# Side-chain changes in a minibinder against a Nudix hydrolase domain-containing protein

The target is a Nudix hydrolase domain-containing protein.

Target sequence: MAIALSCGLVLLNEDAEILLAHATETRHWDIPKGAPEPGESDREAALRETREETGLVLAPHTLIELGRFALRRGKDVHLFATRLRRADISLNALICTSMFASYHSGRLIPEMDAYRWASADDVPHYASQSLARLFAVALPLAEIHARLLAAGR

Starting binder: MSLEEELDREFERFMRLLEKRAKNPEMFKRFYRAAKAEFNSEEFKALLSNPEDAIDEFFEFLRDLTKELQRLNREQ

Predicted structure:
């Protein structure tokens, strides 16, 4: 019950590939996301989590709202999207400043330790099944990309 | 040892690690009780019985707990 909503960012490039970050000490890659803090709107939370988990600082007006979706039983995500050219982002320069306790040692380590672009076909190979299902059924990446283009992104 | 028993042991081990990071012992007691209740909930147990994602769902839960404790620490 403590964590029922995460607010996250779908960042696509010009080829409709999604930016994923590797969750440290797991097998899965994820979008930047997390719970809103007290007094924070869901859009503000998605921006903060993106900054903390990737180092990217995005203007709030560049985001379109995708909606709120059930990720799995008992957990929803509120998603926003934006679009940047691949050339505008150096994956090697992205850095996670959000820390968590290592499952093995308890030492503080970055929440994310690697970044990649993933095509729609690649997403099931990298993301959790819940997230991959979301992008396969409710939110196909090509449809998100078309919505971003229509909004002038 | 069953998967449920292994995950319970790992949950308790991780909570002991997190306790060392808590700035307020009384806040941590409440945090622990809420986390334990969620871990034992019917909803979460159903997620863990799905073998396709069970281990990954467990680790995501632990990550969420760490972030919540960090947030609560800032409020202290």

All structures and binding effects described here are computed predictions; none has been measured.

## 1. L17->N and D64->L

The first mutant combines L17->N in binder helix 1 with D64->L in helix 4, and ranks worse than the starting design. Originally, L17 rests against target G106 and D64 forms a salt bridge with target K75. The mutant cannot be placed reliably on the target, so its contacts are unknown, and neither change can be blamed alone. The starting design remains the incumbent.

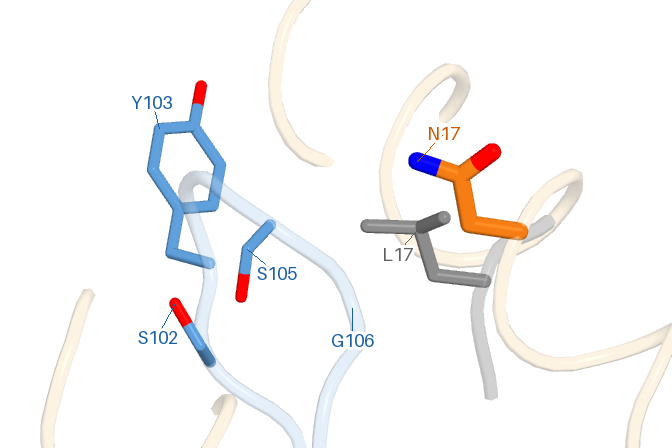
L17->N near target S102, Y103, S105 and G106, with the old side chain in gray, the new one in orange and target residues in blue. In every panel, a dashed line is a polar contact in that particular model; only those that persist from model to model count as bonds in the text.

## 2. K67->L

K67->L, in helix 4, is predicted to be neutral and is not kept. The lysine pairs with target E49, E53 and E111, whereas leucine retains only the packing against E111. The binder also shifts, losing the hydrogen bond from its D56 to target H28. Lysine looks well matched to this acidic patch, and the contacts do not explain why it is dispensable.

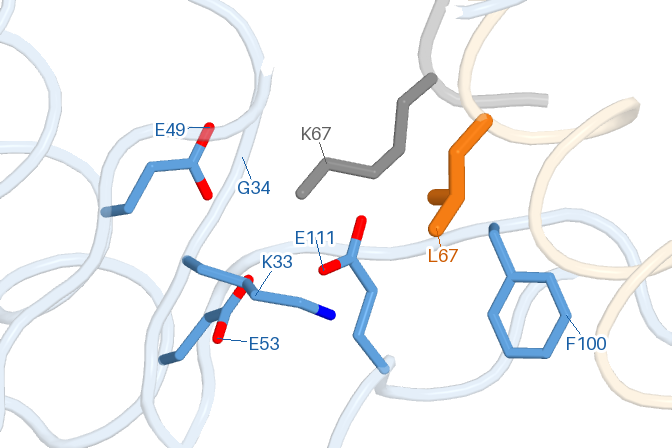
K67->L among target K33, E49, E53, F100 and E111.

## 3. E38->V and F59->W

Together, E38->V and F59->W rank about level with the incumbent, and neither is retained. In helix 2, valine gives up the glutamate's contact with target M1. In helix 4, tryptophan keeps the phenylalanine's packing against target T26 and Y103 and reaches E25 as well. A loss and a gain may cancel, or both may be unimportant.

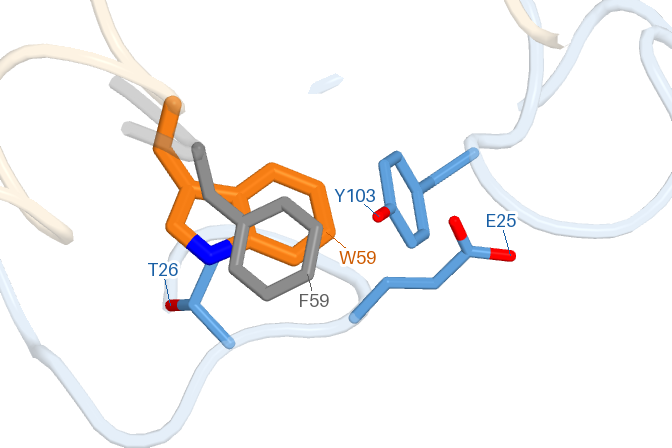
F59->W beside target E25, T26 and Y103.

## 4. E38->Y

The calculation is indifferent to E38->Y, so the incumbent stands. Tyrosine lies against target M1 as glutamate does, suggesting that this contact with the target's N-terminus needs no negative charge.

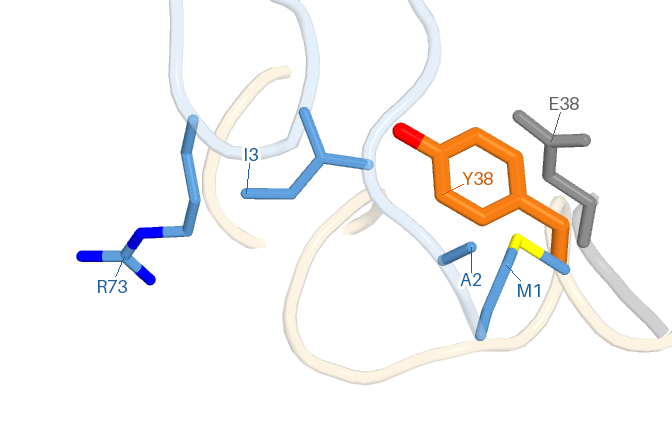
E38->Y with target M1, A2, I3 and R73.

## 5. E38->M

E38->M is predicted to be harmless but brings no gain, and is set aside. Methionine loses the contact with target M1 and finds no lasting replacement, so that contact probably contributes little.

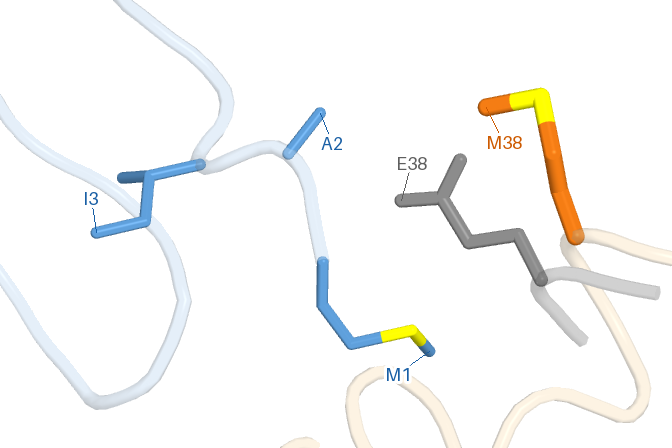
E38->M near target M1, A2 and I3.

## 6. E52->D

Shortening an acid in helix 4 with E52->D leaves the ranking about the same. Glutamate leans on target Q129, while aspartate engages it through a backbone hydrogen bond. Charge and partner are both conserved, which may explain the tie. The binder keeps E52.

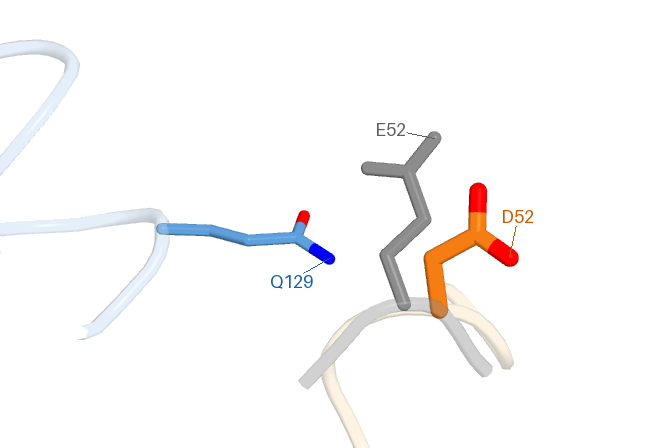
E52->D next to target Q129.

## 7. E38->L

E38->L is predicted to be neutral and is not adopted. Leucine preserves the packing against target M1. With acidic, aromatic and aliphatic side chains ranking alike, binder position 38 appears to be a permissive edge of the interface.

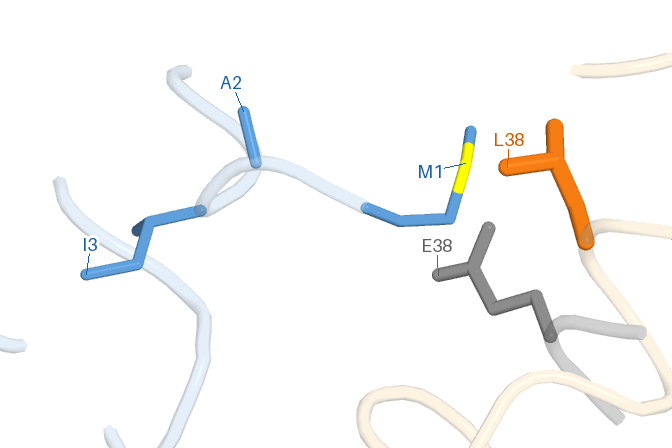
E38->L alongside target M1, A2 and I3.

## 8. F14->Y

F14->Y, in helix 1, is predicted to stabilize the complex, and this mutant becomes the incumbent. The ring still sits against target A101 and Y103, but now there is also a hydrogen bond to the backbone of A101. The added hydroxyl is the likely source of the gain, satisfying a main-chain polar group without sacrificing aromatic packing.

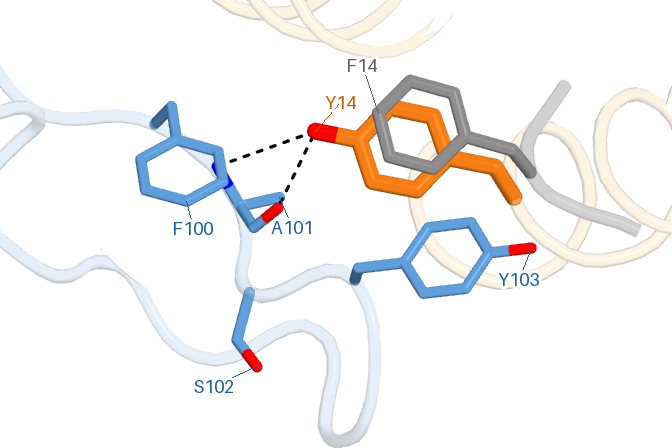
F14->Y with target F100, A101, S102 and Y103.

## 9. R13->Q

The neighboring change R13->Q ranks about even with the new incumbent and is not kept. Arginine donates a hydrogen bond to the backbone of target Y103, while glutamine has no persistent partner. That bond seems to be worth little, perhaps because water can replace it.

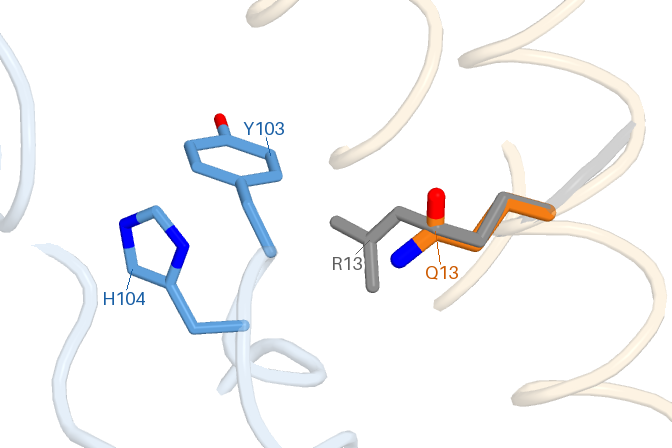
R13->Q near target Y103 and H104.

## 10. L17->Y

L17->Y is strongly disfavored by the calculation, so leucine stays. In the incumbent it lies against target S105 and G106; the mutant yields no trustworthy binding geometry. Packing against glycine means approaching the main chain closely, and a plausible reading is that a rigid aromatic ring has too little room there.

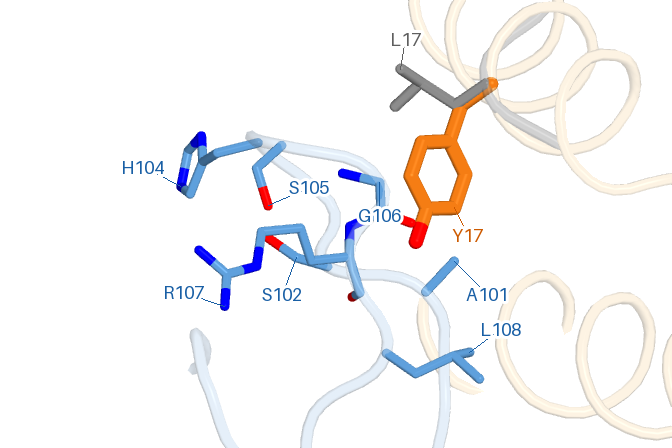
L17->Y, with the mutant superimposed on the earlier design's pose, near target H104, S105, G106, R107 and L108.

## 11. D53->H

In binder helix 4, D53->H has no appreciable predicted effect, and the incumbent holds. Aspartate touches target R72 and hydrogen-bonds to S130. Histidine instead packs against and hydrogen-bonds to target Q129, while binder E52 loses its own contact with that residue. This looks like an even exchange of polar partners.

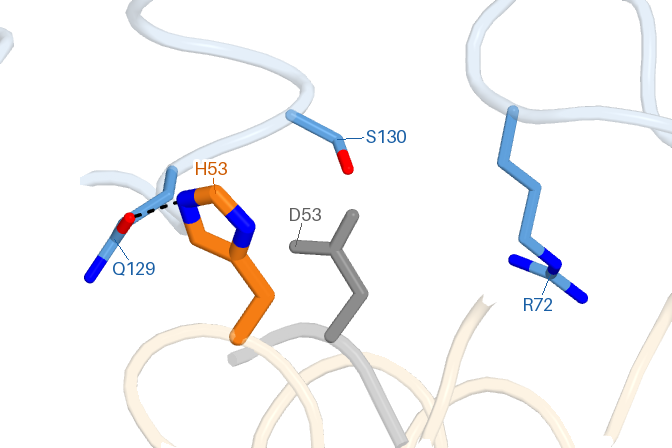
Binder D53->H with target R72, Q129 and S130.

## 12. E52->K and E60->A

The double change E52->K and E60->A is predicted to be neutral and is not carried forward. Lysine only grazes target Q129, where glutamate packs. Alanine drops the salt bridges to target K33, R72 and K75, but also removes a negative charge from beside target D30. Relief of that repulsion, or a new contact between binder D56 and target S128, may offset the losses, though the paired changes cannot be separated.

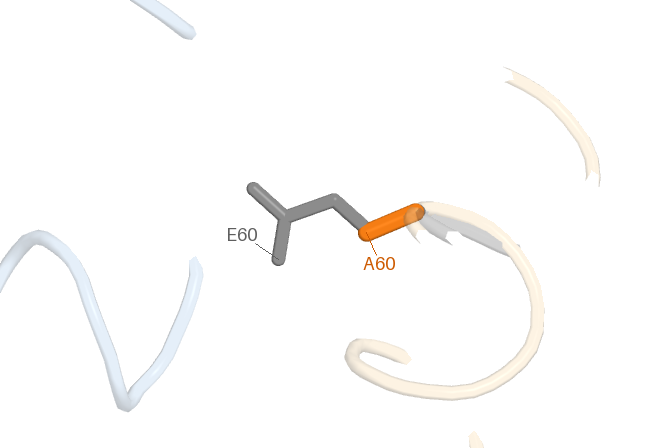
E60->A, with the old binder superimposed on the new pose and no target residue near enough to draw.

## 13. D53->T

D53->T ranks alongside the incumbent without replacing it. Threonine trades the aspartate's contacts with target R72 and S130 for packing against Q129. Among other adjustments, binder D64 gains a salt bridge to target K75, while binder R63 loses its bridge to target E111. As with histidine, contacts seem to be redistributed to no net advantage.

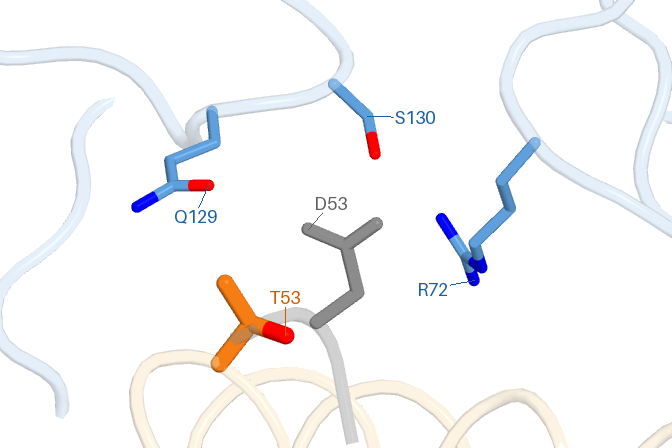
Binder D53->T beside target R72, Q129 and S130.

## 14. A46->R

A46->R, in helix 3, is neither favored nor disfavored, and alanine is retained. Alanine just brushes target R73, whereas arginine brings a like charge close to it. Elsewhere, binder E52 gains a hydrogen bond to target Q129 and binder F59 leaves target T26. The flexibility of the arginines may keep their repulsion small.

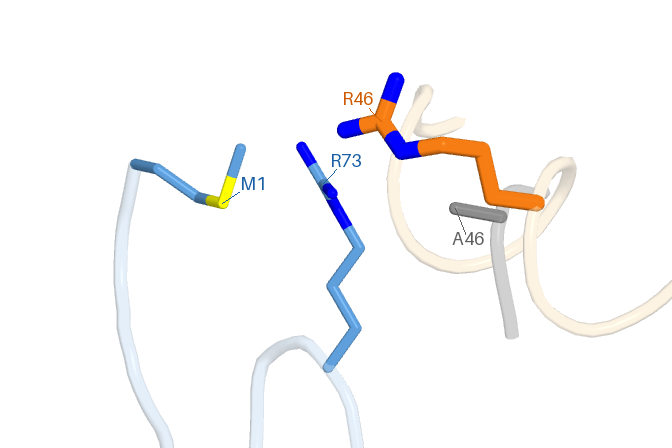
A46->R near target M1 and R73, with the old binder superimposed on the new pose.

## 15. Y14->L

Y14->L is predicted to destabilize the complex, so tyrosine stays. Leucine keeps neither the hydrogen bond to the target A101 backbone nor the packing against A101 and Y103. The binder shifts, picking up contacts through helix 3 while its L17 and R21 come away from target G106 and L108. The tyrosine therefore seems to hold helix 1 in place.

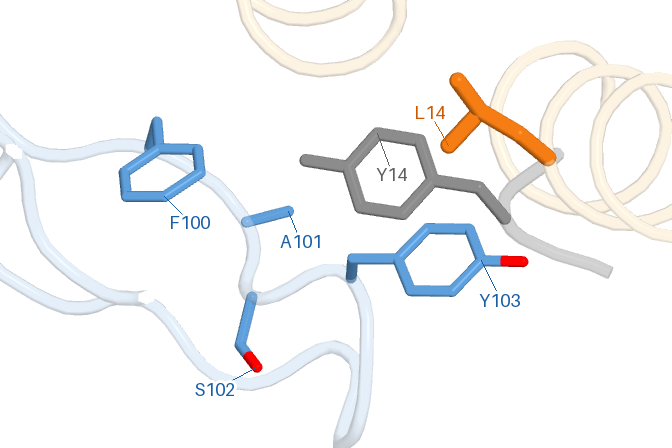
Y14->L with target F100, A101, S102 and Y103.

## 16. D53->E

With D53->E, the mutant ranks far better and takes over as the incumbent. The aspartate's contacts with target R72 and S130 give way to a salt bridge with target R133. Binder N50 gains a hydrogen bond to target Q129, and binder E43 and L47 settle against target R73 and R72, although binder F59 leaves target T26. The extra methylene probably lets the carboxylate reach R133. That would fit the other variants here: aspartate has the charge but is shorter, and histidine and threonine lack the negative charge.

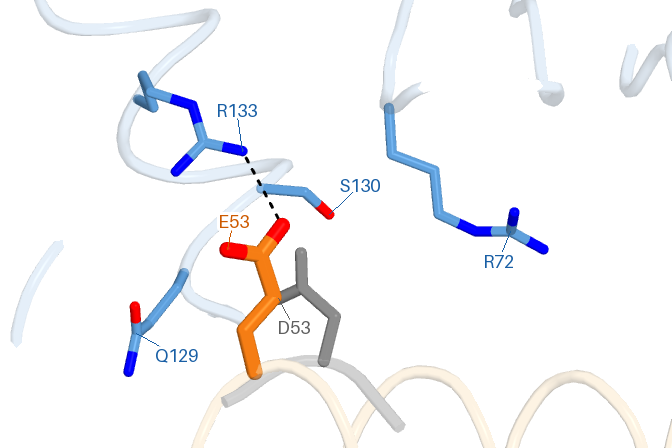
Binder D53->E with target R72, Q129, S130 and R133.

## 17. T66->S

T66->S, in helix 4, is predicted to be beneficial and joins the incumbent. Serine keeps the threonine's packing against target F100 and adds a hydrogen bond to the backbone of A101. Removing the methyl group may free the hydroxyl to turn toward the main chain. Farther off, binder E60 gains a salt bridge to target R72, while the packing by binder E43 and L47 lapses, as does the hydrogen bond from binder E57 to target S130.

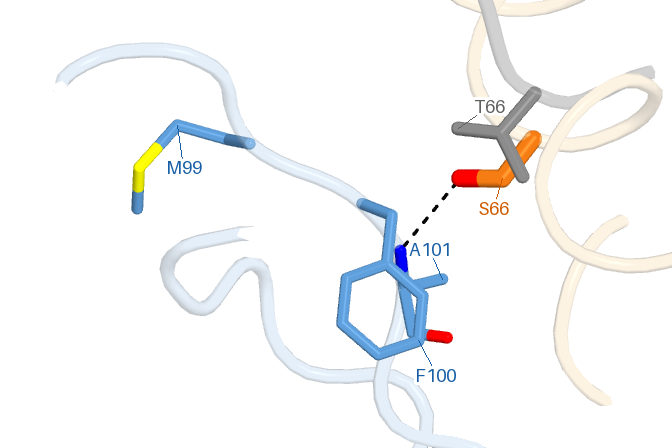
T66->S beside target M99, F100 and A101.

## 18. R63->Y

The calculation disfavors R63->Y, also in helix 4, and arginine is kept. It lies against target A23, F100 and E111, hydrogen-bonds to Y103 and to the backbones of T24 and E111, and pairs with the E111 carboxylate. Tyrosine offers only packing against target F100 and Y103. Despite new contacts between binder E10 and target Y103, the mutant apparently cannot replace the polar network around the guanidinium group.

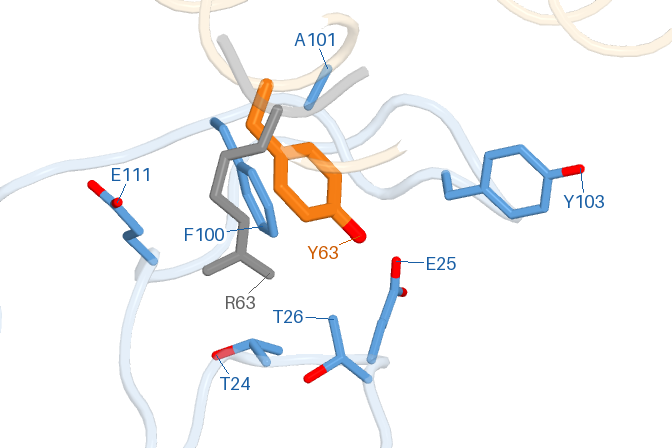
R63->Y among target T24, F100, Y103 and E111.

## 19. L17->Q and F59->Y

L17->Q and F59->Y together are predicted to be helpful, and both enter the incumbent. Glutamine only skims target S105 and G106, where leucine packs. Tyrosine keeps the phenylalanine's packing and backbone hydrogen bond with target Y103. Binder E43, L47 and E57 recover their contacts with target R73, R72 and S130, respectively, and binder E60 loses its bridge to R72. The local contacts do not explain the gain, and neither change can be credited alone.

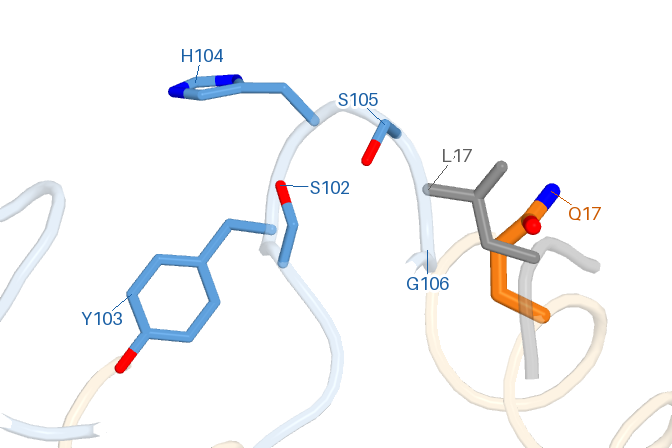
L17->Q near target Y103, H104, S105 and G106.

## The best design and what the target wants

The best design carries F14->Y, L17->Q, D53->E, F59->Y and T66->S. It ranks far better than the start, and its interface is predicted with confidence.

Final binder: MSLEEELDREFERYMRQLEKRAKNPEMFKRFYRAAKAEFNSEEFKALLSNPEEAIDEFYEFLRDLSKELQRLNREQ

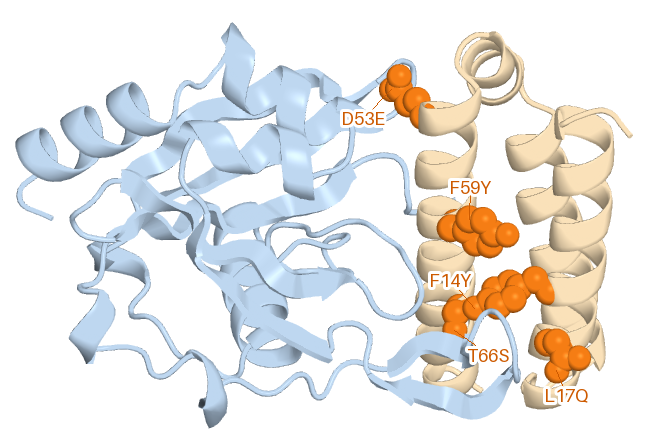
The whole final complex, with the target in pale blue, the binder in pale orange and the side chains that differ from the start as orange spheres.

The predictions favor a binder that uses helices 1 and 4 to grip the target's stretch from F100 to Y103, combining packing with hydrogen bonds to the main chain. That means tyrosine at binder position 14 and serine at 66, both bonded to the target A101 backbone, and arginine at 63 to reach target T24, Y103 and E111. The largest predicted gain comes from glutamate at binder position 53, an acid long enough to pair with target R133. Glutamine at binder position 17 and tyrosine at 59 are favored as a pair.

The calculation argues against tyrosine at binder positions 17 and 63, leucine at 14, and the combination of asparagine at 17 with leucine at 64. Binder positions 13, 38, 46, 52, 60 and 67 tolerate the changes tried, in some cases even when salt bridges are lost, so a modelled contact is not necessarily an important one. Binder D56, E57, Q70 and R74 also make polar contacts in the final model, but their contributions remain untested.